The target is a glyoxalase from an unclassified Polaribacter: MDARKDLRPVLPTIEETDKCSVEEKFQNETLRQIIKLQHYLLIALFKTYAFTRKTDLQTTSEQRIKRFIESALSKDLAFKNRLIGVIIGQFTMEELEIYKENSSEFNKRILAILKKRLKDSLSELVPKASIL

The starting design is a 74-residue minibinder: GEEEEEEEEELELEEEQDELFDEIFEGLDSEDYWERYDEFYDFLDEKNIDIEDEDFTAKEFVEVLKEFLEEINQ

Computed backbone of the complex, before any changes:
Amino acid sequence: MDARKDLRPVLPTIEETDKCSVEEKFQNETLRQIIKLQHYLLIALFKTYAFTRKTDLQTTSEQRIKRFIESALSKDLAFKNRLIGVIIGQFTMEELEIYKENSSEFNKRILAILKKRLKDSLSELVPKASIL
Amino acid sequence: GEEEEEEEEELELEEEQDELFDEIFEGLDSEDYWERYDEFYDFLDEKNIDIEDEDFTAKEFVEVLKEFLEEINQ
Repeated sequence: MDARKDLRPVLPTIEETDKCSVEEKFQNETLRQIIKLQHYLLIALFKTYAFTRKTDLQTTSEQRIKRFIESALSKDLAFKNRLIGVIIGQFTMEELEIYKENSSEFNKRILAILKKRLKDSLSELVPKASIL
Repeated sequence: GEEEEEEEEELELEEEQDELFDEIFEGLDSEDYWERYDEFYDFLDEKNIDIEDEDFTAKEFVEVLKEFLEEINQ
């Protein structure tokens, strides 16, 4: 029963050779699709996180926001693990078995993709109405 | 990689880290929050700490937060 996969976006074909590691294949075939599926939820969760930390993204520079994203997903354990859980929650049971074989490495790859996606989405994180 | 023991300890460290974050930023308005945030990164630079380093553990990060909290409370 792979109905979860039916919701995922179709990504551009990535030519993968037999040189790709198991982790790289899982990243390209599963993690990227799920992270794109969850894009707007991830934006909303990050805005909620900033509010919870009493951080006003409207009152700072894009460089500080990018550093804030980096630290939040690297070192804020509660938030980091929450986002990983959002991604894992979309796995099939077969995908979970693959993940369990190297969960630490897959978590690193999940977080790397999330960081880049959030840093590339600053306009969604900070409405342009932030004028002082 | 075999960092599973560190991941199992992360759940125990989450609550401690959250309390440290709350103390470091307690009572600050938005302007003071960003100033404290800059101070924290200056502190990391002084210690030559790269928080993106894969070998830098969650337990080590908690110790850095404790050191910073002590520094700002002087």

The site centers on the target's helical residues R64, R67, F68, E70, S71 and K75. R53 and the loop holding T55, D56 and T60 precede them in the chain, and D76, L77 and N81 follow, with K108 also nearby. It is a largely basic surface with some hydrophobic groups among the charges. Every structure and binding effect described here is predicted by computation, not measured.

Each variant is compared with the template, the best design so far, and substitutions are always in the binder. The first template is the starting design, which has no reliable placement on the target.

The first variant, Y41W in helix 2, is predicted to be harmless but no help. With either aromatic ring the binder's position is uncertain, so there are no contacts to interpret. The template is unchanged.

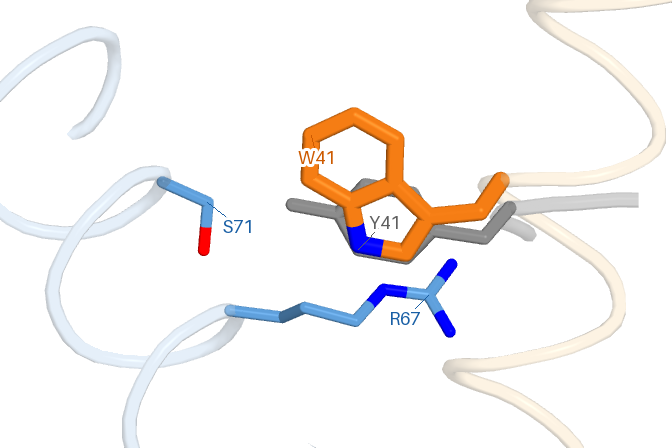
Y41W near target R67 and S71, with the old side chain gray, the new one orange and target residues blue. Only one of the repeated predictions is pictured each time, with dashes for its possible hydrogen bonds; some don't hold up in repeat predictions, and the text doesn't count them.

Combining D18E in helix 1, Y41N in helix 2, and I51V and E52Q in the following loop gives a predicted loss. Neither design settles convincingly on the target, so contacts cannot explain the result or single out a culprit. None of the four is kept.

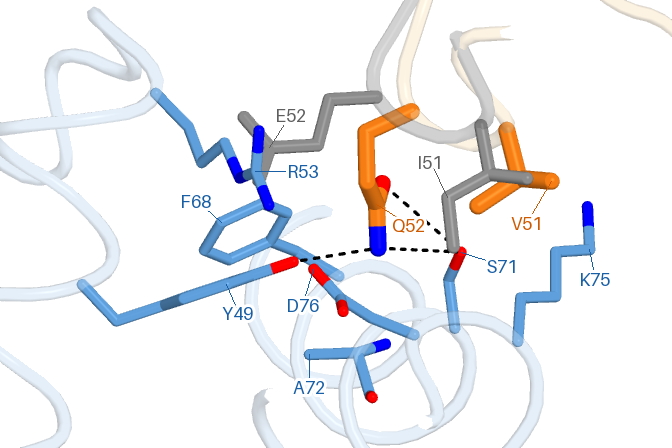
E52Q and I51V, with the old binder laid onto the new pose, near target F68, S71 and K75.

The loop substitution E52S is predicted to strengthen binding. The binder now adopts a well-defined position, with S52 hydrogen-bonded to target E70. A glutamate here would probably be repelled by that carboxylate, whereas a small neutral hydroxyl can donate a bond to it. Local charge can matter even on a mostly basic surface. This variant becomes the template.

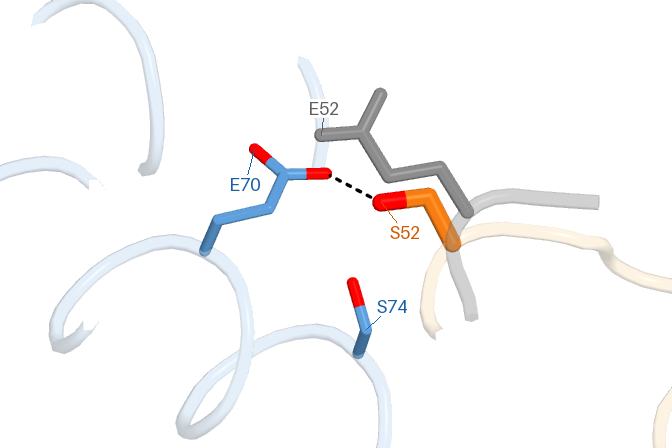
E52S beside target E70 and S74.

Y41W returns together with the loop substitution E54D, and the pair is a predicted gain. Tryptophan still lies against target R67, though it gives up the tyrosine's hydrogen bond to that residue's backbone. D54, like E54, touches target K108 and forms a salt bridge with it. The broader ring may cover the arginine better, but neither change is tested alone on this template. Both are carried forward.

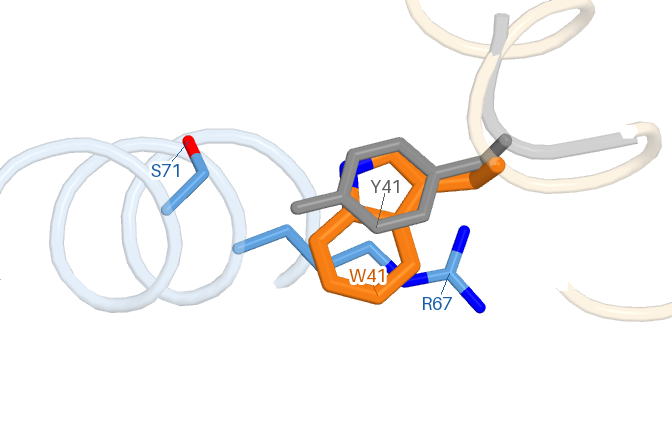
Y41W with target R67 and S71.

F56L, in the same loop, is predicted to be helpful and joins the template. Leucine keeps the side-chain contact with target K75, while the backbone hydrogen bond to that lysine passes from binder position 56 to D53. The smaller residue may let the loop settle differently. The contacts do not fully explain the gain, since D54 loses its salt bridge to target K108 and A58 its packing against target L77.

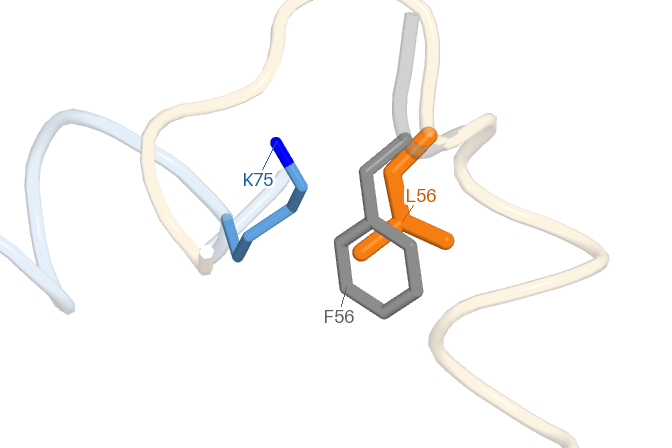
F56L next to target K75.

In helix 2, Y37F brings a predicted gain and is kept. The ring stays against target R67 and F68, but removing the hydroxyl removes hydrogen bonds to target S71 and the R67 backbone. A polar group must shed water to enter an interface, and these bonds may not repay that cost.

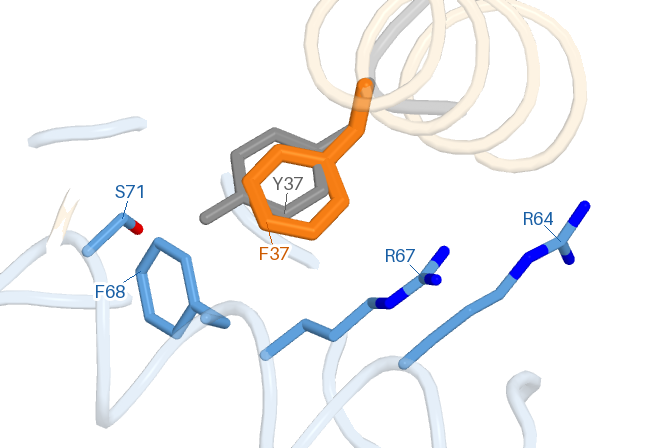
Y37F among target R64, R67, F68 and S71.

E10F, in helix 1, leaves predicted binding about where it was. Both side chains touch target L77, and binder Q17 picks up a contact with it too. Phenylalanine looks like the natural partner for a leucine, but this spot may be too peripheral to reward it. The template retains E10.

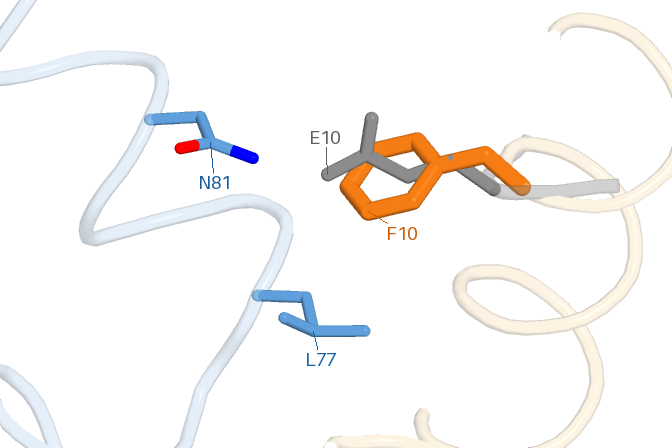
E10F near target L77 and N81.

Pairing F21Y in helix 1 with W34F in helix 2 is predicted to be very harmful. Residue 21 leaves target R53 and D76 to hydrogen-bond with target S71, and helix 1 loses polar links to target R53, L77 and N81. F34 keeps the tryptophan's packing against target T55, T60, R64 and F68, while binder S30 takes over its bond to the target D56 backbone. The pattern suggests a displaced helix 1, although this variant cannot divide the blame. It is set aside.

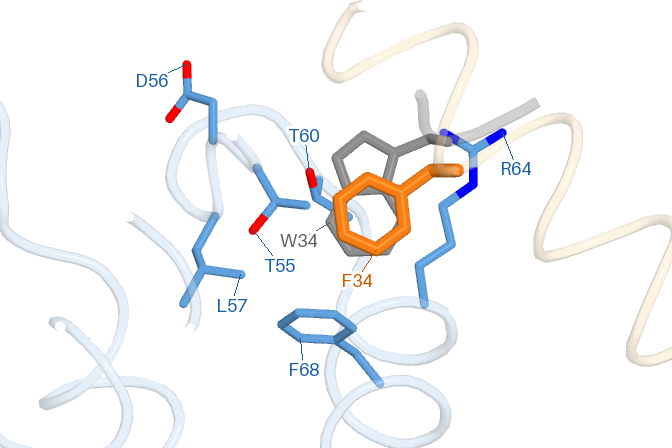
W34F with target T55, D56, T60, R64 and F68.

E14D shortens a helix 1 side chain and is predicted to weaken binding, so it is dropped. Glutamate reaches target L77 and A78 and hydrogen-bonds to N81, whereas aspartate reaches only L77. Binder Q17 and F21 also lose contacts, although the loop regains links to target K75 and K108. Shorter reach may contribute, as may aspartate's poor fit to helices.

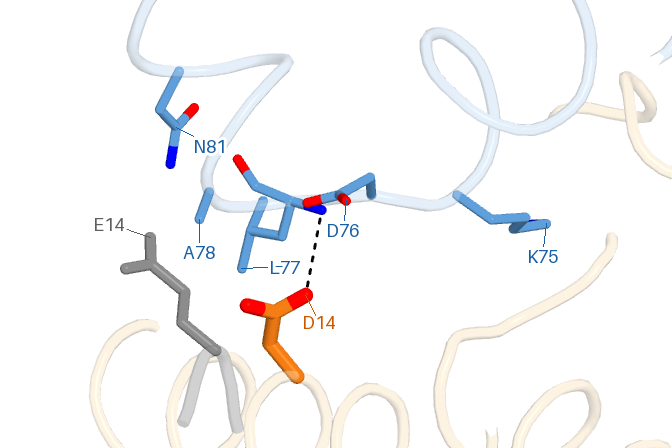
E14D near target L77, A78 and N81.

F21Y alone is a predicted loss. The ring still meets target R53 but no longer D76, and binder E31 loses its salt bridge to target R64. The added hydroxyl seems hard to accommodate, and F21 stays. The loss is milder than with W34F alongside, suggesting that W34F adds to the harm in that pairing.

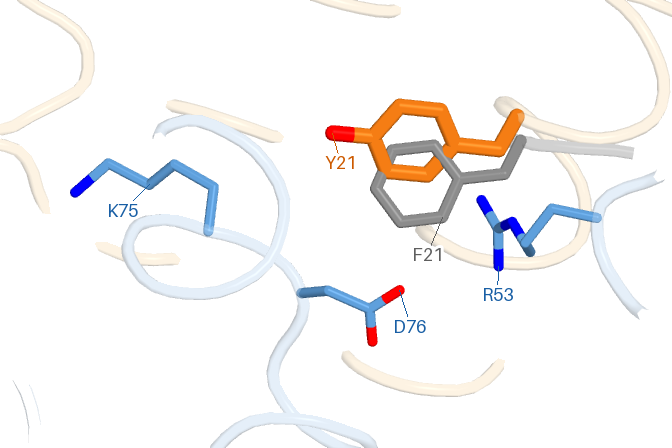
F21Y beside target R53, K75 and D76.

The next variant combines E14A, D29S, Y33F and W34F, and is predicted to strengthen binding. In helix 2, F33 gives up a hydrogen bond to target T55 but now lies against R53 and F68 as well as T55. F34 preserves the tryptophan's packing partners. Binder S30 trades its earlier hydrogen bonds to target D56 and T59 for one to the D56 backbone, and F37 gains contact with target S71. A14 touches only target L77, and loop position 29 makes no lasting contact before or after.

A closer-fitting cluster of phenylalanines is a plausible cause, as is alanine's preference for helices, but no single substitution can claim the credit. The bond from E14 to target N81 is evidently dispensable in this setting. All four enter the template.

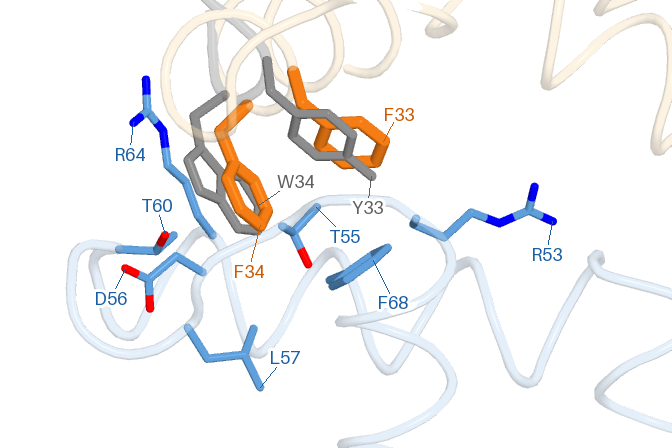
W34F and Y33F among target R53, T55, T60, R64 and F68.

L13W, in helix 1, is predicted to be harmful. Leucine only grazes target L77, and tryptophan finds no stable partner at all. Binder Q17, D18 and F21 lose interactions with target L77, R53 and D76, respectively, so the extra bulk probably shifts the helix. L13 remains.

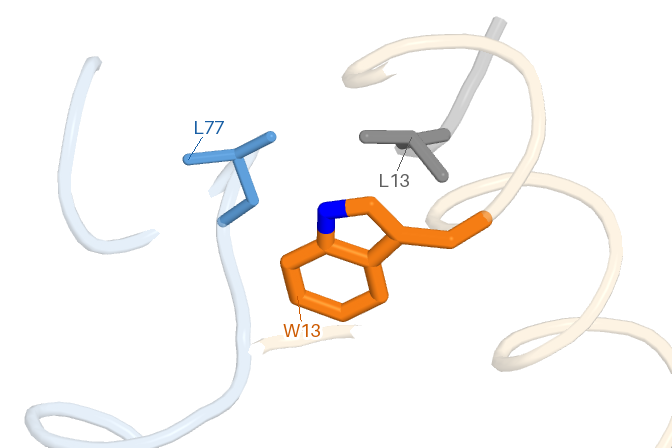
L13W near target L77.

A large predicted loss follows from W41Q. Tryptophan rests on target R67 and E70, while glutamine makes no consistent contact. Long charged side chains offer carbon surface too, and a broad ring probably covers it in a way a flexible amide cannot. The template keeps W41.

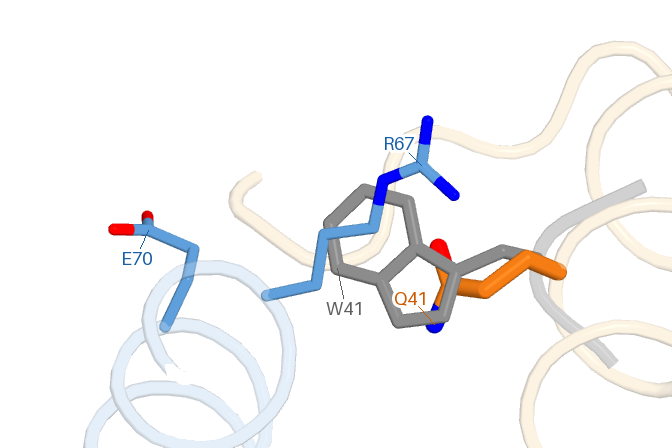
W41Q with target R67 and E70.

In helix 3, A58V is predicted to weaken binding and is not adopted. Alanine's marginal contact with target L77 disappears, and binder D18 and F21 both lose hold of target R53. Because those residues belong to helix 1, the branched valine may be disturbing how the binder's own helices fit together.

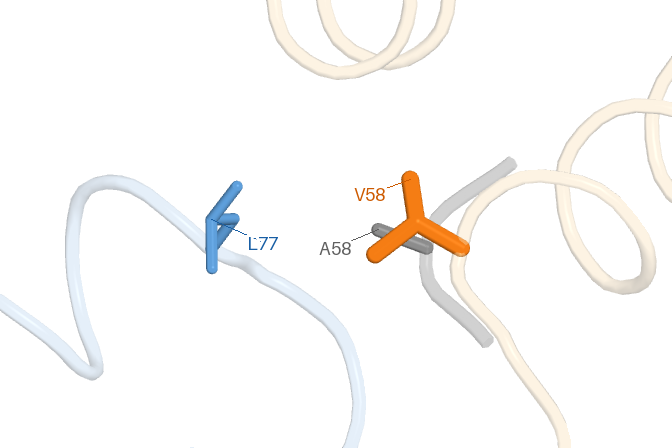
A58V near target L77.

F34S is predicted to weaken binding greatly. Phenylalanine spans target T55, T60, R64 and F68, of which serine reaches only R64. Nearby, binder S30 loses contacts with target T55 and the D56 backbone, and E31 loses its salt bridge to target R64. Tryptophan and phenylalanine both fill this space, so a large ring seems to support the whole neighborhood. F34 is retained.

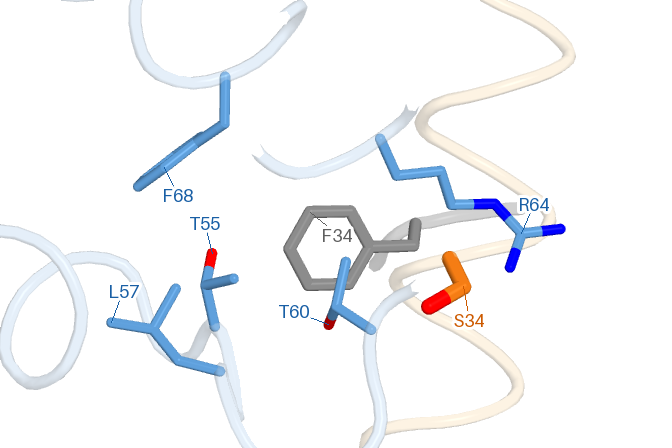
F34S among target T55, L57, T60, R64 and F68.

Together, Q17K in helix 1 and I51S in the loop produce a large predicted loss. In the template, Q17 hydrogen-bonds to the backbone of target K75 and L77, while I51 sits against target S71 and K75 and bonds to K75 through its own backbone. The variant has no dependable placement at all and is discarded. Adding positive charge near a lysine and removing a hydrophobic contact could each be responsible.

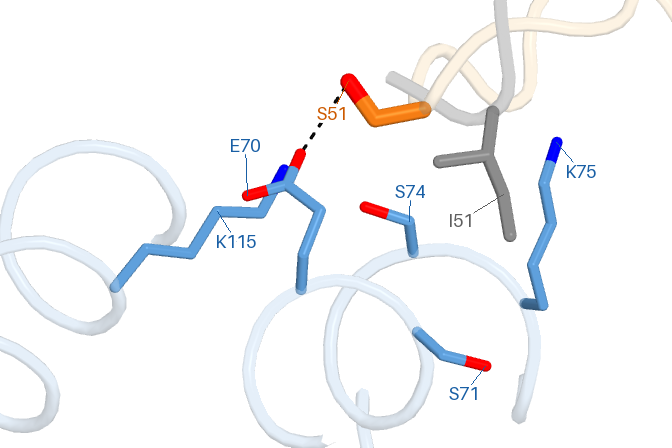
I51S near target E70, S71, S74 and K75.

F37Y restores the original tyrosine and is predicted to be very harmful. The hydrogen bonds to target S71 and the R67 backbone return, but binder F34 loses contact with target F68, and W41 with target E70. Satisfying the hydroxyl may pull helix 2 away from its best packing. Both directions of this exchange favor phenylalanine, which stays.

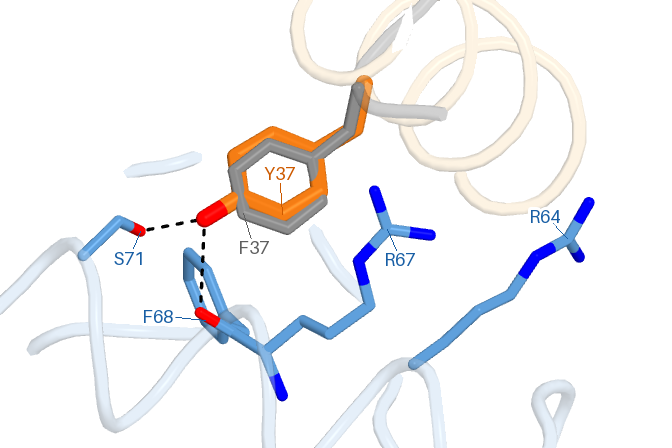
F37Y among target R64, R67, F68 and S71.

The best design overall carries E14A, D29S, Y33F, W34F, Y37F, Y41W, E52S, E54D and F56L. It is a large predicted gain over the start, with a confidently modelled interface.

Its sequence is: GEEEEEEEEELELAEEQDELFDEIFEGLSSEDFFERFDEFWDFLDEKNIDISDDDLTAKEFVEVLKEFLEEINQ

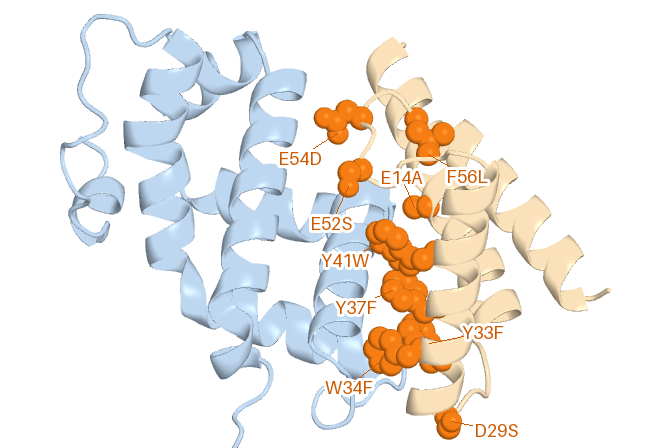
The final complex, with the target pale blue, the binder pale orange and side chains that differ from the start as orange spheres.

Against this target, the predictions favor an aromatic face on binder helix 2. F33, F34 and F37 gather around target F68, and W41 covers target R67 and E70. The clearest evidence is for large rings at 34 and 41 and a ring without a hydroxyl at 37. Acidic residues border this face, with binder D18 pairing with target R53, and E31 and D38 with target R64.

In the binder's loop, the favored arrangement has I51 and L56 against target K75, backbone hydrogen bonds to that lysine, and a small neutral donor at 52 facing target E70. Helix 1 contributes phenylalanine at 21, against target R53 and D76, and Q17, which bonds to the target backbone. Q17 and I51 are tested only together, so their separate importance is uncertain.

The predictions disfavor tyrosine at 21 or 37, smaller polar residues at 34 or 41, aspartate at 14, glutamate at 52 and added bulk at 13 or 58. Around target F68, they favor close nonpolar packing over additional hydrogen bonds.